# A nanobody on the helix-and-strand face of an acetyltransferase domain

## The surface being covered

The patch this binder covers is mixed: a helix with greasy and positively charged side chains, an edge strand near the start of the chain, and a small hydrophobic shelf that ends in a glycine-containing loop. It belongs to an N-acetyltransferase domain-containing protein from Eubacteriales, a fold that typically moves acetyl groups from acetyl-CoA onto other molecules. The binder is a nanobody, a single antibody domain that reads its target through three loops, CDR1 to CDR3. All structures and outcomes below come from computation, not from measurement.

Target sequence: MSPLRFFTAEDPDMVWVRAIRRQVFVQDLGVPEQQEFDAADLPGADTVYALLAAEGCPLGTGRLQGAAENYKIGRIAFLPAARGQGSGRRLVTALVRRAAEQGAHRVPVDARLEAVGFYEKLGFVPCGQPFVQRGMRHLPMELTGAALRRLLGENDHDEEEK

Starting nanobody: QVQLQESGGGLVQAGGSLRLSCAASEHFFSRYPMGWFRQAPGKEREFVAAIAAKGDLTYYADSVKGRFTISRDNAKRTQYLQMSSLKPEDTAVYYCAARDFRGLYYYSKPKYYWGQGTQVTVSS

Predicted starting complex, target first:
């Protein structure tokens, strides 16, 4: 099981978040470097980061931004070595669970078009019109209601480690 | 417990180059992402560079990007920081760091091992 950790922008593990996002979005997908980090990444934002790592390798990251029960998943990125191993499901489920623990009844994401199928398998549904962000096409999607409860009921029950 | 020993610090003229080394005692060195931090007098410790365990991912602070190169040799259990185009502002104690991802879980504190530091002084 790949370890996963939550933290905020002042944590030293932000170096790995920045490295993964730079590699995936800036280098591999061509996002201009100046556009990759935004206001949600500034000190004082209510952003929580997740880092997935295994065998000494930072493998993937995501963020949960928002407050007061209005949480949004974003910046989901995995290095090639982590793809196809269930790491995305685990990371997104952990972010959804954290949002729900903070009172969220709805968890939106702006999914890159290439990732829509992945989010659909987790129970997300489209909730708006496609748009372009950072030079990439996105589809707004959300997880709510029975689909949200089903996703959280599928966790591995490692509560004693928390 | 991972033990880290820096070497290669010293006095160098502005525009010069220096190579720092960090040797580790750990048999499983290849499982640890590594990095360099520095601390100038009267300032807080700041990030310089990081390298993943396999050497396939690196990251640099903006202040050193394009001038410093981090690398590692897992067979020698050593990481390196090649510093070029040095400036007086690079004067600091440089610390080797290893990140330990064992026991990682949702709210754990990050586990780092640190070397004792090596002084780099850049004269104008």

Numbering simply counts along each chain as shown, not by an antibody scheme. On the target, the helix supplies Pro12, Asp13, Val15, Trp16, Arg18, Ala19 and Arg22, the edge strand supplies Leu4, Arg5 and Phe6, and the shelf runs from Leu51 through Ala53 to Gly56, Cys57 and Pro58. CDR2 lies mostly over the helix, while the long CDR3 spans the strand and the shelf. Each trial below is compared with the incumbent, the best design so far.

## Both ends of CDR3 and the tip of CDR1

Trial 1 makes two substitutions in CDR3, L104A and Y112R. In the starting design, the binder's Leu104 packs against target Pro3, Leu4 and Arg5, while its Tyr112 rests on Pro12 and hydrogen-bonds to Asp13. If the binder is given L104A and Y112R, it will likely bind the target worse, so the starting design remains the incumbent. Ala104 keeps only a light touch on Pro3 and Leu4, and Arg112 forms a salt bridge with Asp13 but no longer packs on Pro12. One inference is that the new charge pair does not repay the lost hydrophobic contact, though the two changes can't be separated here.

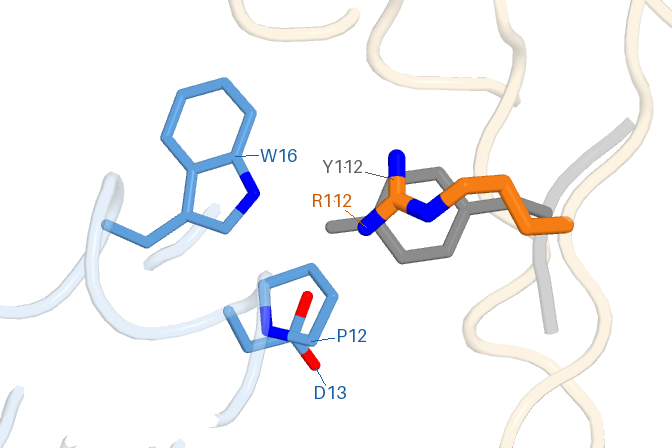
Close-up of Y112R, with the old side chain in gray, the new one in orange, and target residues Pro12, Asp13 and Trp16 in blue. Here and below, any dashes link polar atoms that lie close in one sampled model; a bond that most other predictions lack is treated as absent in the text.

Trial 2 is R31N, in CDR1. The binder's Arg31 sits at the rim, only grazing target Glu55 and Gly56. What is modeled in this case is a shorter, uncharged side chain, and it appears to leave predicted binding about where it was. The incumbent stays. Asn31 grazes Gly56 alone, and a residue with so little contact probably has little to lose.

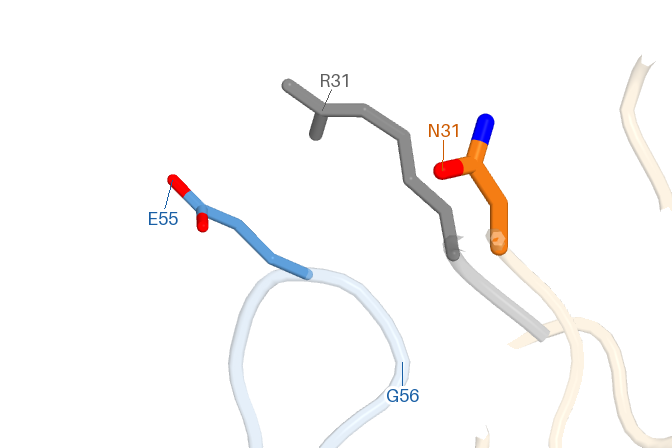
Close-up of R31N beside target residues Glu55 and Gly56.

Trial 3 returns to CDR3 with R99L and S108K. The binder's Arg99 forms a salt bridge with target Asp13 while sitting close to the like-charged Arg5, and Ser108 hydrogen-bonds to Arg5 through its backbone. R99L with S108K is expected to weaken binding severely, and the incumbent is kept. The model finds no dependable placement for this variant, so there are no new contacts to read. A plausible factor is charge: leucine gives up the pairing with Asp13, and the new lysine adds a positive charge near Arg5.

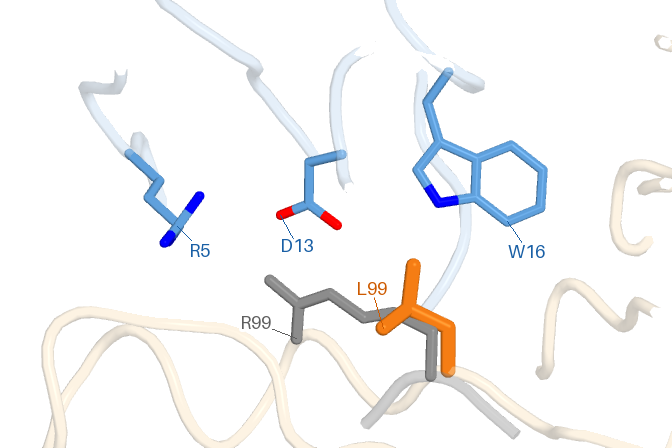
Close-up of R99L with target residues Arg5, Asp13 and Trp16.

## The CDR1 floor and the middle of CDR3

Trial 4 combines P33D and M34H in CDR1 with P110I in CDR3. The binder's Pro33 packs on target Trp16 and Gly56, Met34 makes a slight contact with Trp16, and Pro110 packs on Arg5 and Pro12. Entry P33D/M34H/P110I — effect: predicted to be strongly unfavorable for binding. The starting design carries on. Again the binder has no reliable modeled position, so the contacts can't say which change matters most. Putting a charged aspartate where a proline met Trp16 is one reasonable suspect.

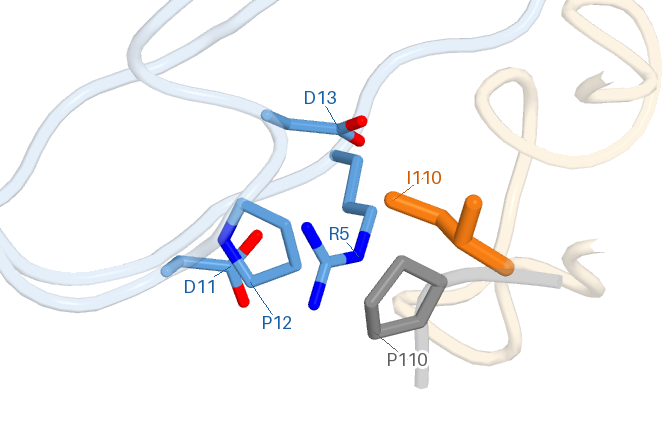
Close-up of P110I, with the variant laid onto the earlier design's pose, near target residues Arg5, Pro12 and Asp13.

Trial 5 is a single substitution in CDR3, F101Y. The binder's Phe101 fills the hydrophobic shelf, packing on target Leu51, Ala53, Gly56 and Pro58. So here's the deal with the F101Y variant: it is predicted to bind the target worse, and the incumbent doesn't change. Tyr101 leaves the shelf and instead packs on and hydrogen-bonds to Asp13. Nearby, Arg99 gains a salt bridge with Asp11, while Tyr112 loses its hydrogen bond to Asp13 and Pro110 its packing on Pro12. The likely reason is that tyrosine's added hydroxyl is a poor match for a greasy shelf.

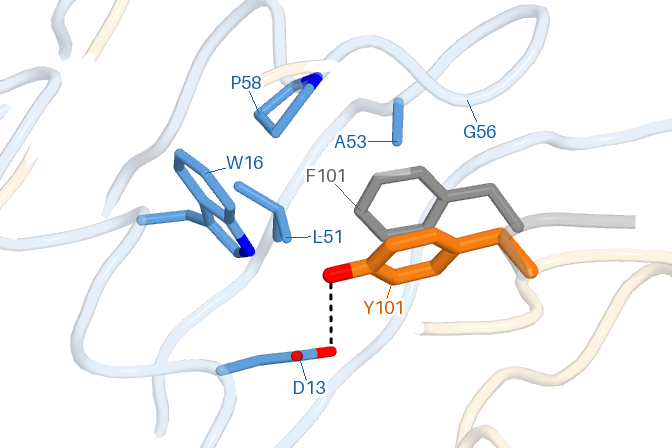
Close-up of F101Y with target residues Asp13, Leu51, Ala53, Gly56 and Pro58.

Trial 6 tests L104A by itself. The binder's Leu104 is the CDR3 residue packed on target Pro3, Leu4 and Arg5. If the binder is given L104A, it will likely bind the target about as well as before, and the incumbent holds. Ala104 has no steady contact with the target, so the model shows packing lost at no clear predicted cost. Set beside trial 1, this points to Y112R, or its combination with L104A, as the source of that earlier loss.

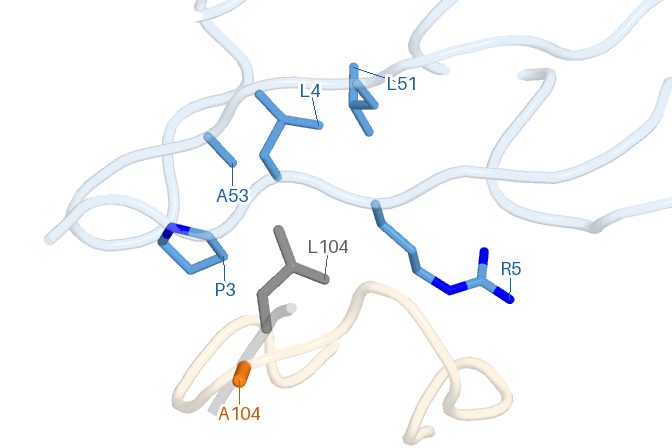
Close-up of L104A with target residues Pro3, Leu4, Arg5, Leu51 and Ala53.

## CDR2 at the glycine loop, and the strand-facing part of CDR3

Trial 7 is A53P, in CDR2. The binder's Ala53 packs on target Gly56, next to Lys54, which packs on Cys57. What is modeled in this case is a proline at position 53, and it appears to enhance binding to the target. A53P is carried forward, and the design that holds it becomes the incumbent. Pro53 packs on both Gly56 and Cys57, while Lys54 gives up its own packing on Cys57. Proline's larger nonpolar surface is the probable benefit.

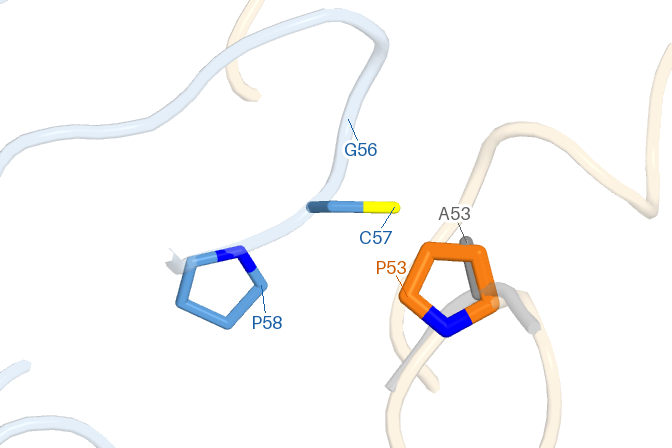
Close-up of A53P with target residues Gly56, Cys57 and Pro58.

Trial 8 places Y105S, Y106W and K109E in CDR3. The binder's Tyr105 and Lys109 have only marginal contact, the first with target Leu4 and Arg5, the second with Arg5. Tyr106 does much more: its backbone pairs with the backbone of Leu4 and Phe6, and its side chain packs on both. Y105S, Y106W and K109E together are expected to weaken binding, leaving the A53P design as the incumbent. Trp106 packs on Pro3, Leu4 and Ala53, but the backbone pairing is gone. The neighboring Tyr107 also loses its packing on Phe6 and its hydrogen bond to Arg98. Tryptophan's bulk may disturb this stretch, but the trial doesn't isolate it.

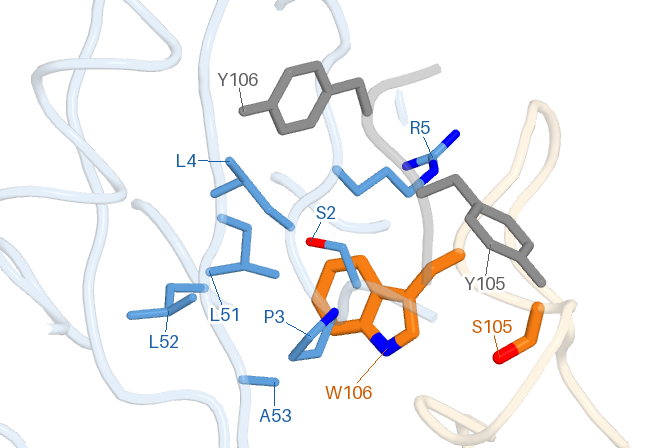
Close-up of Y106W and Y105S, with the old binder laid onto the new pose, near target residues Pro3, Leu4, Arg5 and Ala53.

Trial 9 pairs F101L with L104M, both in CDR3. In the incumbent, the binder's Phe101 packs on target Leu51, Ala53 and Gly56, and Leu104 on Pro3, Leu4 and Arg5. Entry F101L/L104M — effect: predicted to be favorable for binding. Both substitutions are kept, giving a new incumbent. Leu101 packs on Ala53, Gly56 and Pro58, while Met104 keeps its old partners and adds Leu51, Leu52 and Ala53. Tyr107 loses its hydrogen bond to Arg98. Two nonpolar side chains appear to share the shelf well, though how much each contributes is unknown.

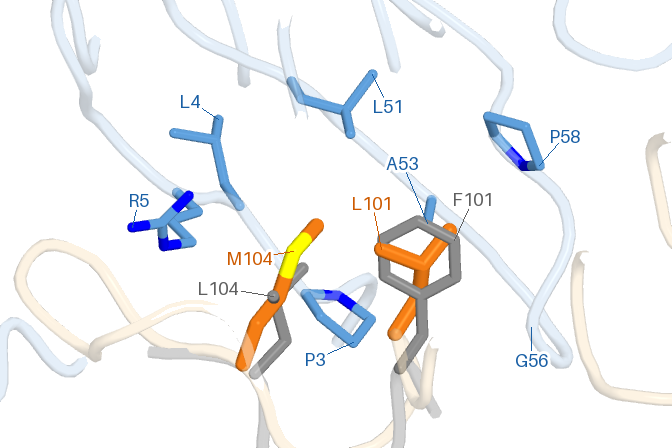
Close-up of F101L and L104M with target residues Leu4, Leu51, Ala53, Gly56 and Pro58.

Trial 10 is S108E, in CDR3. The binder's Ser108 meets target Arg5 through a backbone hydrogen bond. So here's the deal with the S108E variant: it is predicted to bind the target worse, and the incumbent stands. The backbone hydrogen bond to Arg5 is still there with glutamate in place. An acidic residue near an arginine might even be expected to help, so the contacts don't explain this result.

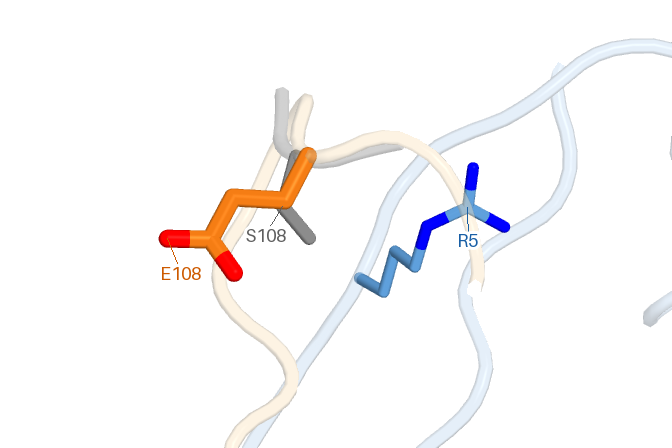
Close-up of S108E beside target residue Arg5.

Trial 11 changes three CDR3 neighbors: R102K, Y106N and Y107G. The binder's Arg102 lightly touches target Pro3, Glu55 and Gly56. Tyr106 pairs through its backbone with Leu4 and Phe6 and packs on them, while Tyr107 packs on Phe6 and hydrogen-bonds to Glu101. If the binder is given R102K, Y106N and Y107G, it will likely bind the target worse, so the incumbent is unchanged. Lys102 repeats the light touches of Arg102. Asn106 pairs only with Leu4 and packs only on Phe6, Gly107 makes no steady contact, and Tyr112 loses its hydrogen bond to Asp13. The loss of two aromatic side chains along the strand is a likely cause, with their shares unresolved.

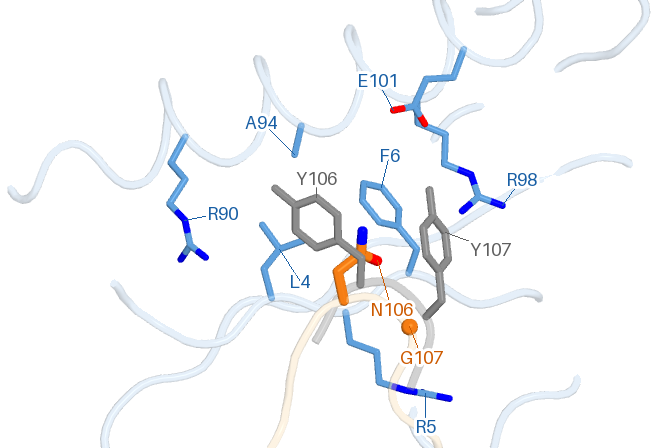
Close-up of Y106N and Y107G with target residues Leu4, Phe6, Arg98 and Glu101.

## CDR2 over the helix, with CDR3 alongside

Trial 12 joins L57H in CDR2 to L101N and S108R in CDR3. The binder's Leu57 packs on target Trp16, Ala19 and Gln23, Leu101 on Ala53, Gly56 and Pro58, and Ser108 keeps its backbone hydrogen bond to Arg5. What is modeled in this case is L57H, L101N and S108R together, and the set appears to impair predicted binding badly. The incumbent remains. No trustworthy placement emerges, so the damage can't be divided among the three. Replacing two leucines with polar residues on nonpolar contacts is a fair suspicion.

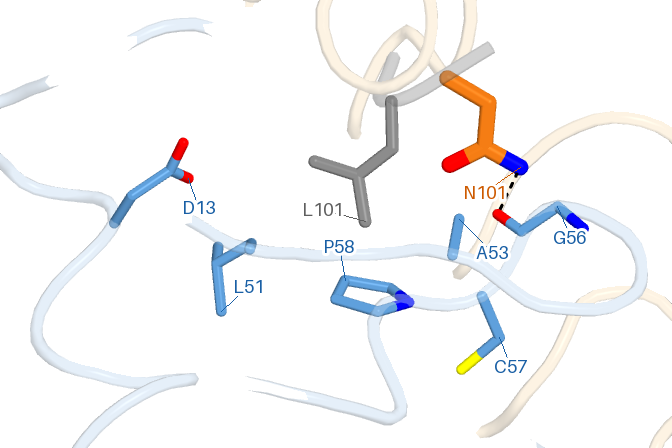
Close-up of L101N with target residues Ala53, Gly56 and Pro58.

Trial 13 is K109E alone, in CDR3. The binder's Lys109 just reaches target Arg5. K109E is expected to leave binding much as it is, and the incumbent stays in place. Glu109 has the same slight contact with Arg5, so even a reversal of charge seems to matter little at this margin.

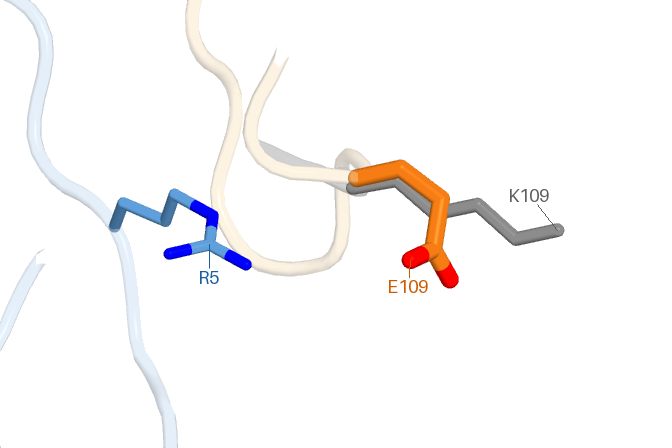
Close-up of K109E beside target residue Arg5.

Trial 14 brings D56E and Y59E in CDR2 together with Y105S in CDR3. The binder's Asp56 has no steady contact, Tyr59 packs on target Val15, Arg18, Ala19 and Arg22, and Tyr105 brushes Leu4 and Arg5. Entry D56E/Y59E/Y105S — effect: predicted to be favorable for binding. All three are carried forward in a new incumbent. Glu59 still packs on Val15, Arg18 and Ala19 and now forms salt bridges with Arg18 and Arg22. Glu56 lightly touches Cys57, Ser105 brushes the same residues as before, and Leu57 gains packing on Leu79, while Tyr112 loses its hydrogen bond to Asp13. Negative charge beside two arginines is the most visible likely gain, but the three were not tested apart.

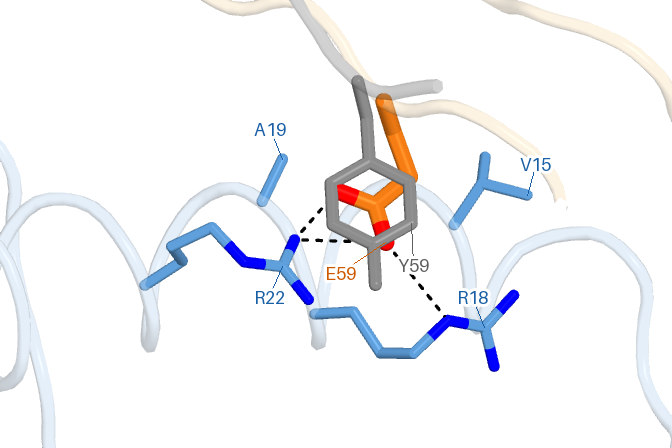
Close-up of Y59E with target residues Val15, Arg18, Ala19 and Arg22.

## The shelf again, then the helix and the strand

Trial 15 sets L101H and S105E in CDR3. The binder's Leu101 packs on target Ala53, Gly56 and Pro58, and Ser105 has slight contact with Leu4 and Arg5. So here's the deal with the L101H and S105E variant: it is predicted to bind the target worse, and the incumbent is retained. His101 packs only on Gly56. Glu105 spreads faint contacts from Pro3 to Glu55, and Met104 trades its packing on Pro3 for Gly56. A more polar ring on the nonpolar shelf may be part of the cause, but S105E could contribute too.

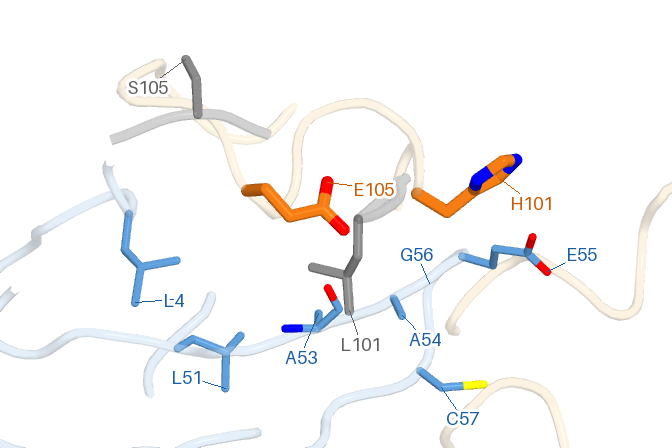
Close-up of L101H and S105E with target residues Leu4, Ala53, Glu55 and Gly56.

Trial 16 is R99N, in CDR3. The binder's Arg99 has its salt bridge with target Asp13 and its uneasy closeness to Arg5. If the binder is given R99N, it will likely bind the target no differently, and the incumbent holds its place. Asn99 hydrogen-bonds to Asp13 and Trp16. Those polar contacts, with no positive charge left near Arg5, may offset the lost salt bridge.

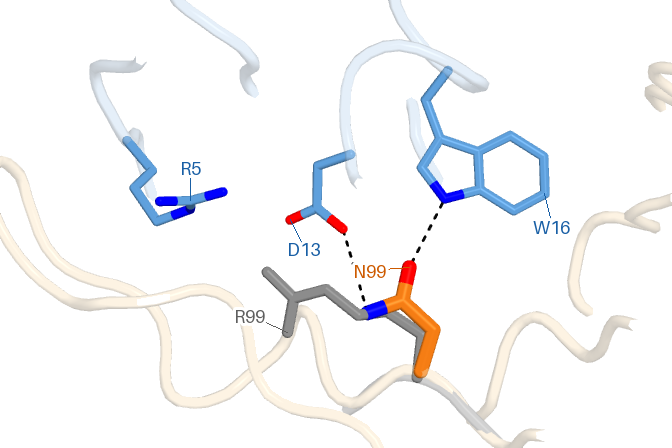
Close-up of R99N with target residues Arg5, Asp13 and Trp16.

Trial 17 combines P53S and L57N in CDR2 with Y106I in CDR3. The binder's Pro53 packs on target Cys57, and Leu57 on Ala19, Gln23 and Leu79. Tyr106 has its backbone pairing and packing with Leu4 and Phe6, plus a hydrogen bond to Glu159. What is modeled in this case is P53S, L57N and Y106I, and the set appears to impair predicted binding severely. The incumbent is not replaced. Ser53's side chain hydrogen-bonds to the backbone of Gly56, Asn57 barely contacts its old partners, and Ile106 keeps the pairing and packing but not the hydrogen bond to Glu159. Lost nonpolar contact in CDR2 is a likely contributor, with no way to apportion the blame.

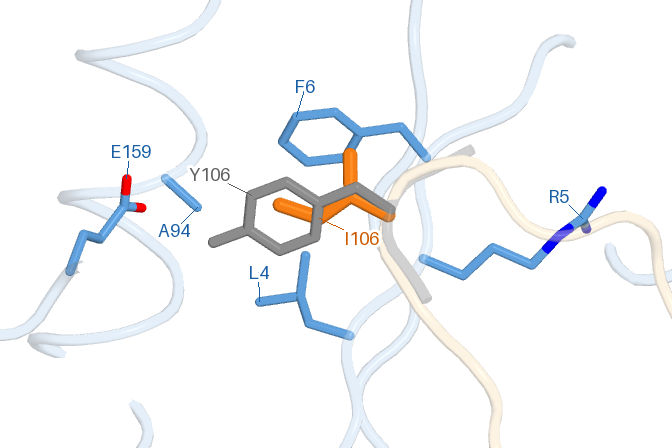
Close-up of Y106I with target residues Leu4, Phe6 and Glu159.

The overall best is therefore the design from trial 14, which carries A53P, F101L, L104M, D56E, Y59E and Y105S. It is predicted to bind far better than the starting nanobody.

Final nanobody: QVQLQESGGGLVQAGGSLRLSCAASEHFFSRYPMGWFRQAPGKEREFVAAIAPKGELTEYADSVKGRFTISRDNAKRTQYLQMSSLKPEDTAVYYCAARDLRGMSYYSKPKYYWGQGTQVTVSS

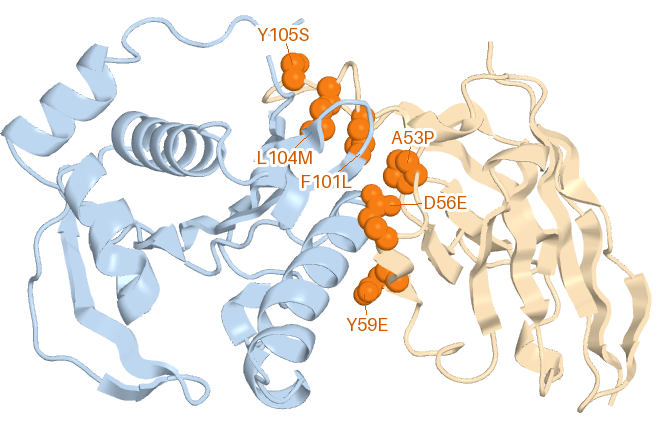
The whole final complex, with the target in pale blue, the binder in pale orange, and the side chains that differ from the start as orange spheres.

## What this target wants from a binder

The predictions favor a nonpolar side chain at binder position 101, over target Ala53, Gly56 and Pro58. Tyrosine alone is predicted to be worse there, and asparagine and histidine appear only in losing combinations. Position 104 is more forgiving: alanine costs little in the starting design, while methionine arrives in a winning pair with leucine at 101.

In CDR2, proline at 53 is the clearest single gain, set against Gly56 and Cys57. Leucine at 57 suits the nonpolar side of the helix, and its polar replacements occur only in sets that fare far worse. Glutamate at 59 matches Arg18 and Arg22, with the caution that it came in alongside two other changes.

Along the edge strand, the predictions favor keeping tyrosine at 106, where backbone pairing and packing work together; tryptophan, asparagine and isoleucine all sit in losing sets. Serine at 108 is also best left alone. Glutamate there is predicted to be worse by itself, and lysine and arginine appear only in sets that do far worse. Tyrosine at 112 looks preferable to arginine, judging from trials 1 and 6 together.

Positions 31 and 109 tolerate change, as does 99 when asparagine replaces arginine. What to avoid, above all, is polarity on the shelf and several simultaneous changes to residues that already pack well.